Scientist: The target is an Archease domain-containing protein: MTDGDAGWAPLGSAAGVRAWGPTRASALAQAAQGVLALVVKPEQVAEREHREVRAQGQSPEQLLFNWITECLYVHEIEGFAVHRVEVDACSATVVHGVLYGEELDTGRHRLGTSVKAATMDHLSVAERDGRHELRIGVKA

The starting minibinder is: MSEEVFEEVVDRFKRALAEILDPDDEDELEEFLDQLEMIWTSIDDEEFAVESMERKFRLFRRWLEQ

In silico complex, binder last:
């Protein structure tokens, strides 16, 4: 899914996503958007509530891994279906984001892939010509 | 950050998992433990690192219970 300068897509050859954007914040938001879209289609989810998510990591790859893990926690443990992900602040080592959505309702939300975990396979963070490119694998 | 705290937290998680782990889950357990170490070494605030490990543990436990 692409929205002009930012987007995400499935990895194709493995479970997971690649994501991109003109800023680290937009790319991180797209990575979470993509992973959560594997679990429930965002078009089936209303923006009734939100959940704030914070992650830390001492390297870009560790930050990405921890960020996705925290987002998965909100879906799986807090029972929250996600429509839209926003990253409203980030530094080299910290991400603050907001997940907009609603309580998961198995009668209204069609569940897709059961994403058990982010993995360290296919994990990468790169920047080329002002474009941030992220990849992360998941275990289904 | 204290290696003793990390080991105590990990031991606590292993004890909590003991009654639901199946011998066939050994590879999954090893991957989970690797991910805990990733979380611990990637976060410089000990309290936040432990909290992050707790969240990861709850995810893994939920998966095992399914």
């Amino acid at each position: 899914m692409t929205d002009g300068d930012a987007g995400w897509a499935p990895l194709g050859s493995a479970a997971g996503v690649r994501a991109w954007g003109p800023t680290r914040a937009s790319a991180l938001a797209q990575a979470a958007q993509g992973v959560l879209a594997l679990v429930v289609k965002p078009e089936q989810v209303a923006e009734r509530e939100h959940r704030e998510v914070r992650a830390q990591g001492q390297s870009p790859e560790q930050l990405l891994f921890n960020w996705i893990t925290e987002c998965l926690y909100v879906h799986e443990i807090e029972g929250f279906a996600v429509h839209r992900v926003e990253v409203d602040a980030c530094s080299a080592t910290v991400v603050h984001g907001v997940l907009y959505g609603e309580e998961l309702d198995t009668g209204r939300h069609r569940l897709g892939t059961s994403v058990k975990a982010a993995t360290m396979d296919h994990l990468s963070v790169a920047e080329r010509d002002g474009r941030h490119e992220l990849r992360i694998g998941v275990k289904a | 950050m204290s290696e003793e705290v990390f080991e105590e937290v990990v031991d606590r998680f292993k004890r909590a998992l003991a009654e639901i782990l199946d011998p066939d889950d050994e590879d999954e357990l090893e991957e989970f433990l690797d991910q805990l170490e990733m979380i611990w070494t990637s976060i410089d605030d000990e309290e936040f690192a432990v909290e992050s490990m707790e969240r990861k543990f709850r995810l893994f436990r939920r998966w095992l219970e399914q």

Colleague: All structures and binding effects here are computed predictions, presumably reasonable but not measured.

Scientist: Binder Arg58 hydrogen-bonds to target Tyr73 and rests against it and Ile77. True or false: R58A would cost some binding.

Colleague: False; predicted binding is retained. Alanine still touches both residues, so the hydrogen bond seems dispensable. Only improvements are carried forward, so the starting sequence remains the working design.

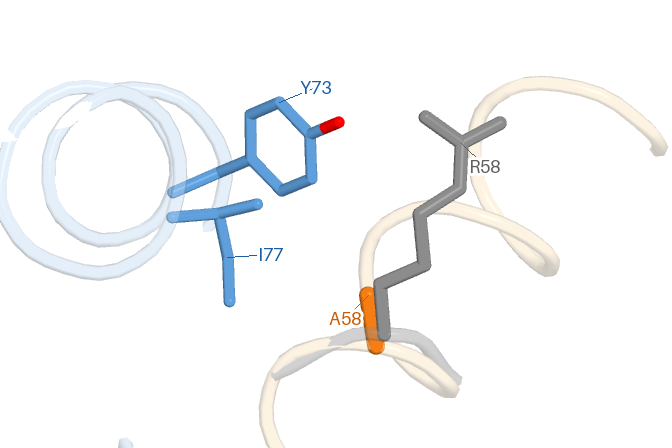
R58A beside target Tyr73 and Ile77, with the old side chain gray, the new one orange and target residues blue. The close-ups each come from a single predicted structure, whose polar contacts are dashed; some don't hold up in repeat predictions, and the text doesn't count them.

Scientist: Binder Gln35 touches target Phe65 and bonds to the Ala118 backbone, while binder Trp63 leans on target Lys116. Should Q35N+R58A+W63F be avoided?

Colleague: Not necessarily; it's predicted to be neutral. The bonds to target Ala118 and Tyr73 go, but all three smaller side chains keep their packing partners, which may be enough.

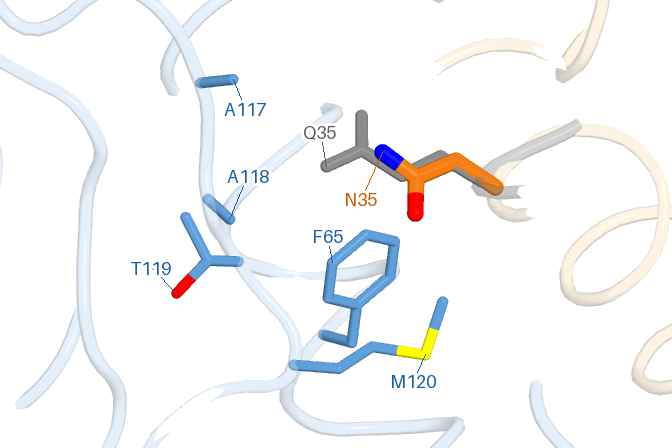
Q35N near target Phe65 and Ala118.

Scientist: Binder Glu31 forms a salt bridge with target Lys139, Lys56 grazes target Thr69 and Ala117, and Leu59 sits against target Tyr73, Glu76 and Ile77. Sort E31A+K56W+L59N: stronger, weaker or no change?

Colleague: Much weaker in the prediction, with no reliable bound arrangement. Losing a charge pair and making a hydrophobic contact polar could both hurt, as could tryptophan's bulk.

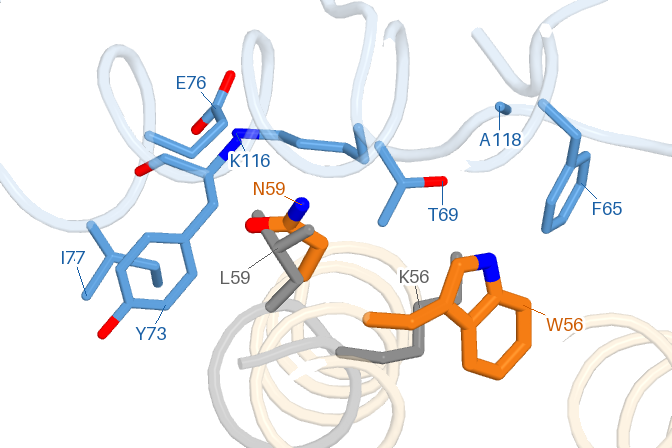
L59N and K56W near target Thr69, Tyr73, Glu76 and Ile77.

Scientist: Is K56Q alone, at that light contact with target Thr69 and Ala117, a gain-of-binding variant?

Colleague: No, it loses predicted binding. Glutamine grazes the same residues, so the contacts don't explain the drop.

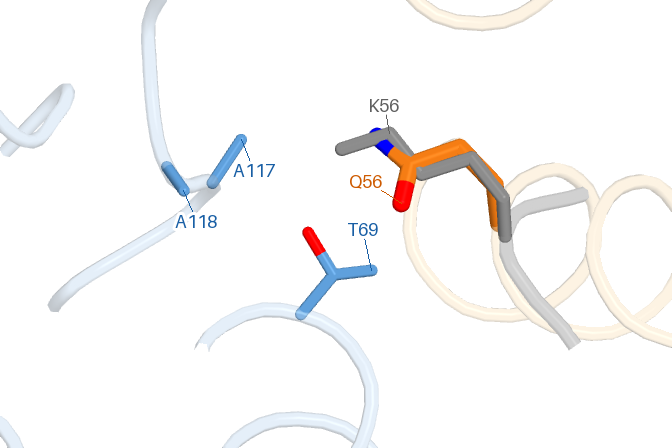
K56Q near target Thr69 and Ala117.

Scientist: M1K+K56Y+W63F changes binder Lys56 and Trp63 again, plus Met1, a loop residue with no lasting target contact. Harmful or helpful?

Colleague: Neither, by the prediction. Tyr56 settles against target Thr69, and Phe63 against target Glu76, Val115 and Lys116. However, binder Gln35 loses its backbone bond and Leu59 leaves target Ile77, so gains and losses may cancel.

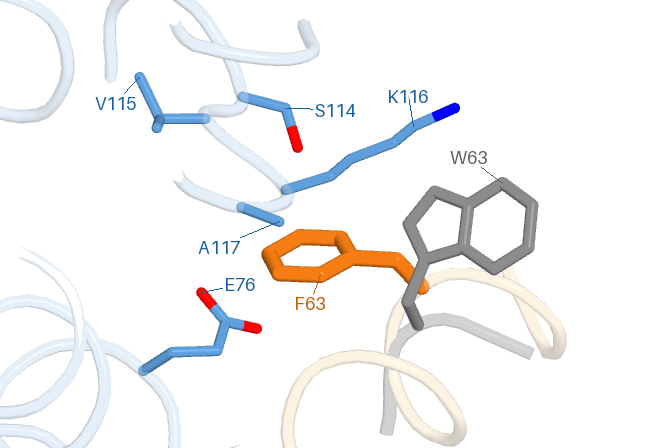
W63F near target Glu76, Val115 and Lys116.

Scientist: Binder Asp34, in helix 2, just brushes target Met120. Is binding worse or better with D34G+R58A+W63F?

Colleague: Neither; it's computed to be about unchanged. Gly34 makes no stable contact, Ala58 keeps only target Ile77, and Phe63 keeps target Lys116. None of the three original side chains seems essential.

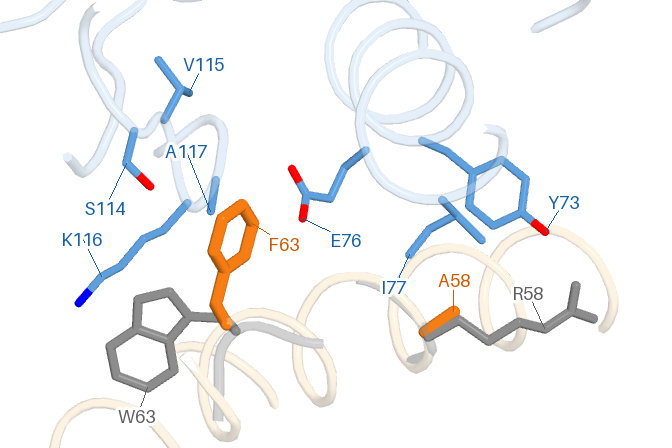
W63F and R58A near target Tyr73, Ile77 and Lys116.

Scientist: Binder Arg62 lies against target Glu76 and Ile77, bonding to the Glu76 backbone. True or false: Q35N+R58L+R62K would cost binding.

Colleague: False; modelled binding holds. Lys62 keeps the backbone bond and forms a salt bridge with target Glu76, while Asn35 and Leu58 preserve the packing. That may offset the hydrogen bonds lost at binder positions 35, 58 and 66.

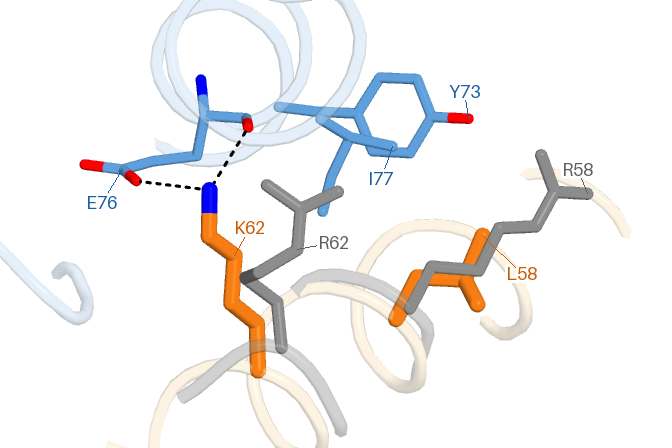
R62K and R58L near target Tyr73, Glu76 and Ile77.

Scientist: Binder Phe48 covers target strand residues Arg54, Ala55 and Gln56. Binder Arg55 lies along target Glu70 and Tyr73, pairing with the glutamate's charge. Should F48N+R55N+R58I be avoided?

Colleague: Yes, predicted binding drops sharply, and no convincing complex forms. Position 58 has tolerated other swaps, so losing the aromatic ring or the Arg55 salt bridge is the likelier cause, though neither is isolated.

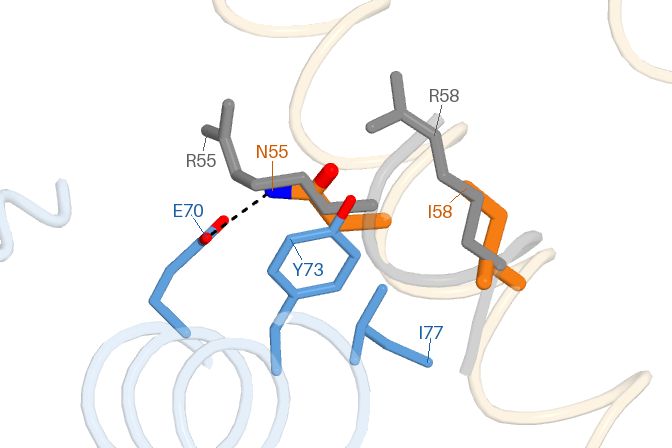
R55N and R58I near target Glu70, Tyr73 and Ile77.

Scientist: Binder Ser42 bonds backbone to backbone with target Gln58, touches Gln62 and hydrogen-bonds to Asn66. Binder Asp45 skims target Gln56. Where does S42D+D45Q+R62V belong: stronger, weaker or unchanged?

Colleague: Far weaker, as modelled. Asp42 bonds to target Gln58 and Gln62 but loses Asn66. Val62 meets target Lys116 instead of Glu76 and Ile77, and binder Gln66 also loses target Glu76. A new bond from binder Trp63 to the target's Ala140 backbone apparently cannot compensate.

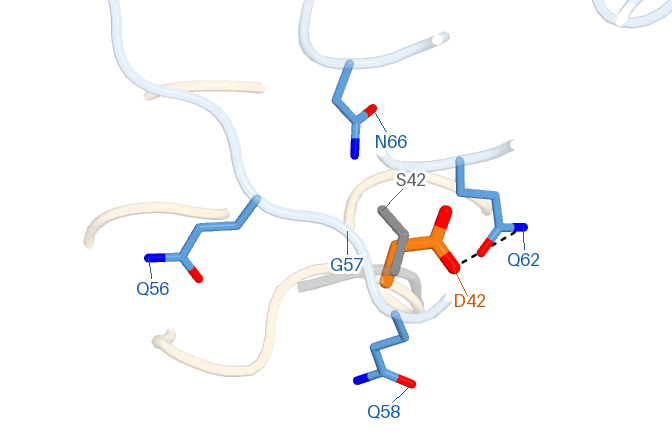
S42D near target Gln58, Gln62 and Asn66.

Scientist: I39S+S42Q+L59R revisits binder Ser42 and Leu59, along with Ile39, which only grazes target Asn66. Does it count as a gain of binding?

Colleague: No, a large loss is predicted, and the binder has no dependable placement. Glutamine may crowd serine's small site, and arginine may suit leucine's hydrophobic patch poorly, but the swaps can't be separated.

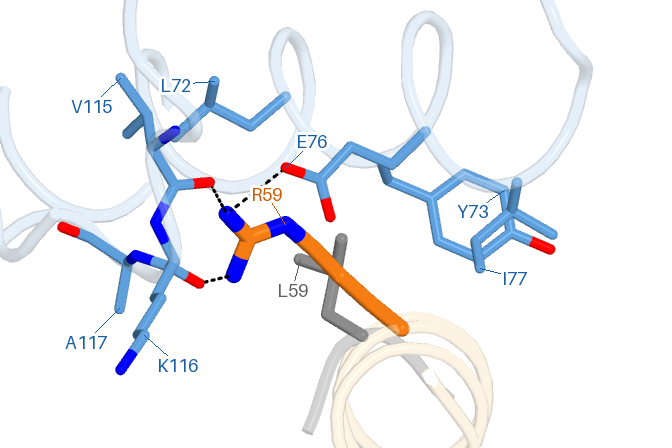
L59R near target Tyr73, Glu76, Ile77 and Lys116.

Scientist: Binder Ile43, in the loop after helix 2, rests on target Gln56. Is I43K harmful or helpful?

Colleague: Very harmful, the prediction suggests. Yet lysine still touches target Gln56 and adds a bond to its backbone, and binder Trp63 and Gln66 gain contacts. The contacts don't explain the loss; perhaps isoleucine's shape supports the loop.

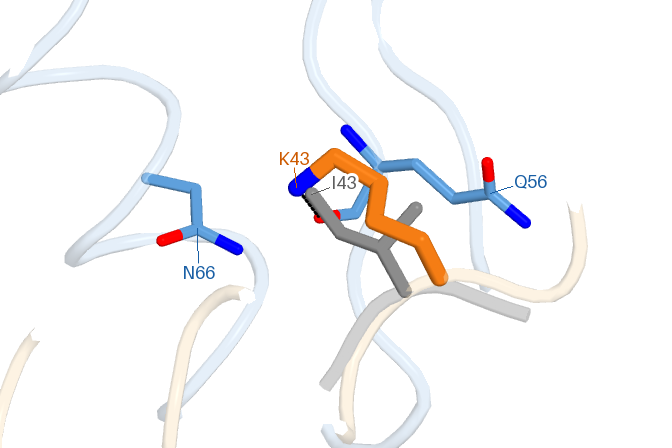
I43K near target Gln56 and Asn66.

Scientist: Binder Glu28 makes a salt bridge with target Lys139, and Met38 nestles among target Gln62, Phe65 and Met120. Is binding worse or better with E28F+M38L+I39V?

Colleague: Predicted to be worse. Binder Leu38 and Val39 keep the old contacts, but Phe28 finds no steady partner. The missing salt bridge is a plausible cause, though not an isolated one.

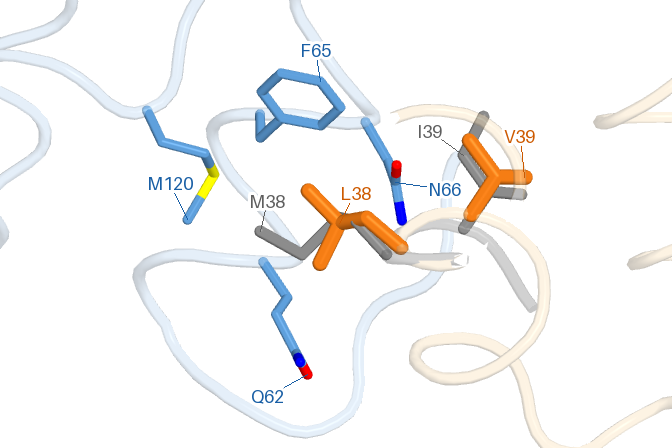
M38L and I39V near target Gln62, Phe65, Asn66 and Met120.

Scientist: E31D+Q35K+R55Q alters the binder's partners for target Lys139, Phe65 and Glu70. True or false: it would cost binding.

Colleague: True, much of the predicted binding is lost, leaving no trustworthy pose. Both salt bridges may suffer, since aspartate has less reach and glutamine has no charge. The added lysine could also contribute.

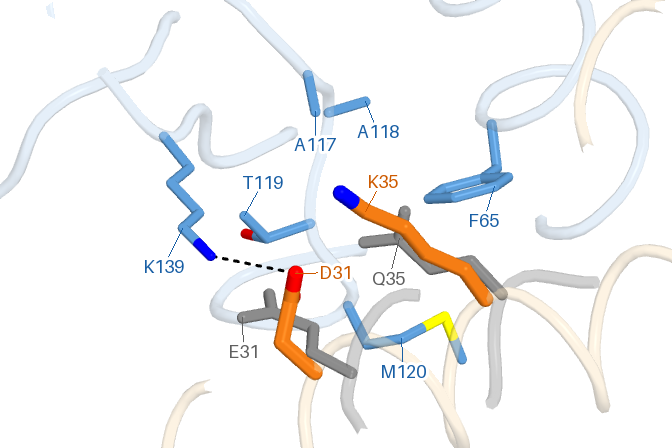
Q35K and E31D near target Phe65, Ala118 and Lys139.

Scientist: Should E28H+I43V+L59V be avoided? It replaces an acid facing target Lys139 and trims side chains on target Gln56 and the Tyr73 helix.

Colleague: Yes, expected binding falls steeply. His28 has only a hydrogen bond to target Lys139, Val43 keeps target Gln56, and Val59 loses target Glu76. Weaker charge attraction and shorter reach may add up.

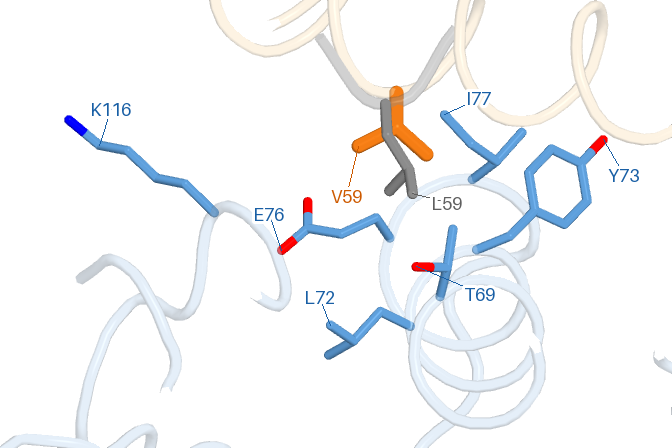
L59V near target Tyr73, Glu76 and Ile77.

Scientist: E31R reverses the charge of the binder's other partner for target Lys139. Stronger, weaker or no change?

Colleague: A weaker predicted binder. Arg31 loses the salt bridge and merely brushes target Asp121. Binder Gln35 loses its backbone bond too, although Gln66 gains contact with target Lys116. This single swap suggests that position 31 prefers an acid.

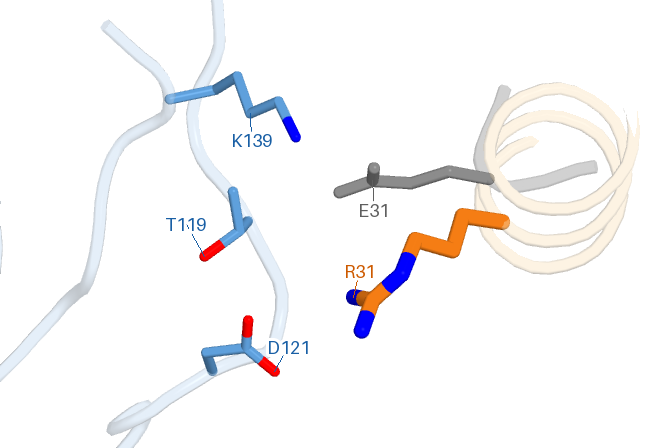
E31R near target Asp121 and Lys139.

Scientist: Binder Ser52 hydrogen-bonds to target Glu70. Q35N+S52T+K56Y changes it along with the residues beside target Phe65 and Thr69. Is this a gain-of-binding variant?

Colleague: Yes, it gains predicted binding and becomes the working design. Asn35 keeps target Phe65, Thr52 keeps its bond, and Tyr56 lies against target Phe65 and Thr69. Binder Ile39, Leu59 and Trp63 gain contacts with target Phe65, Thr69 and Lys139, respectively. The ring plausibly fills spare room, but K56Y and Q35N each appear in neutral steps too, so the credit goes to the combination.

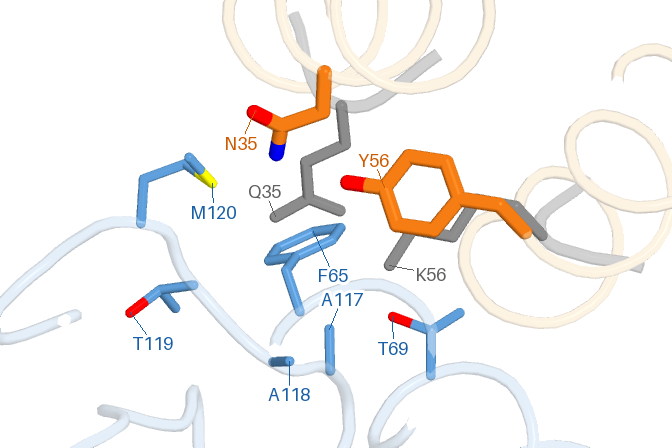
Q35N and K56Y near target Phe65, Thr69 and Ala118.

Scientist: Binder Glu46, in helix 3, has no regular contact with the target. Is adding E46Q harmful or helpful?

Colleague: Helpful, according to the prediction, so it joins the working design. Binder Gln46 makes no steady contact either, though distant Gln66 gains a bond to the target's Ala140 backbone. Removing a negative charge may act indirectly; the local contacts offer no explanation.

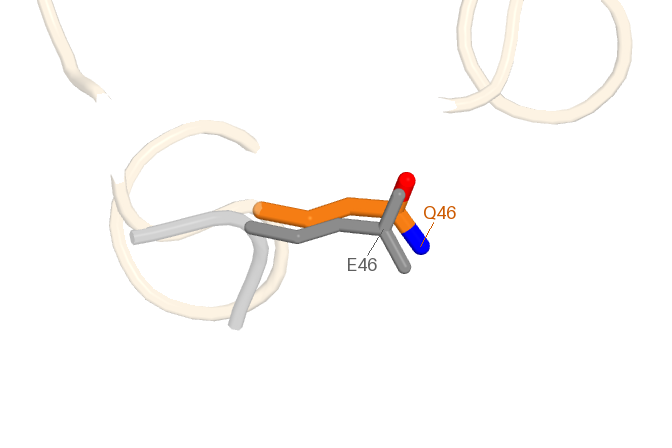
E46Q, with no target residue close enough to draw.

Scientist: Binder Thr41 lightly touches target Gln58 and Gln62, Ile43 rests on target Gln56, and Arg55 pairs with target Glu70. Is binding worse or better with T41Y+I43S+R55I?

Colleague: Worse than the working design, as computed. Tyr41 remains peripheral, Ser43 hydrogen-bonds to target Gln56, and Ile55 keeps target Tyr73 but loses Glu70. Binder Arg58 and Leu59 also lose packing on that helix. These losses probably outweigh binder Tyr56's new contacts with target Ala117 and Ala118.

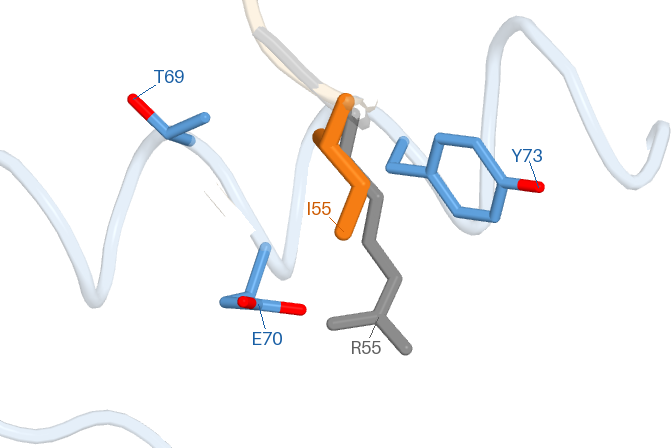
R55I near target Glu70 and Tyr73.

Scientist: Which design is best overall?

Colleague: The one carrying Q35N+E46Q+S52T+K56Y, predicted to bind far better than the start: MSEEVFEEVVDRFKRALAEILDPDDEDELEEFLDNLEMIWTSIDDQEFAVETMERYFRLFRRWLEQ

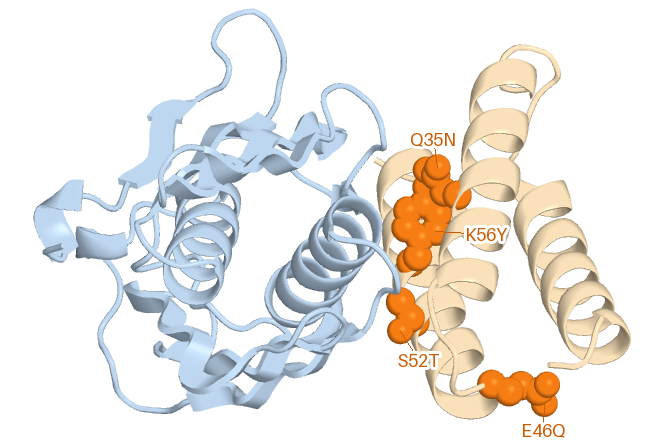
The whole final complex, with the target pale blue, the binder pale orange and side chains that differ from the start as orange spheres.

Scientist: So what does this target want from a binder?

Colleague: Along binder helix 2, the predictions favor glutamates at 28 and 31 for target Lys139, Asn35 and hydrophobic residues at 38 and 39 around target Phe65, and a small serine at 42 for target Gln58 and Asn66. Binder Ile43 and Phe48 cover the target strand around Gln56.

Along helix 3, they favor neutral Gln46, Thr52 and Arg55 facing target Glu70, Tyr56 against target Phe65 and Thr69, and Leu59 beside target Tyr73 and Ile77. A long, positive side chain at 62 suits target Glu76. Binder position 58 is tolerant, and 63 accepts tryptophan or phenylalanine.

Single swaps argue against lysine at binder position 43, arginine at 31 and glutamine at 56. Combined swaps suggest, less certainly, that predicted binding also suffers from breaking the salt bridges, enlarging Ser42, or making Phe48 or Leu59 smaller or polar.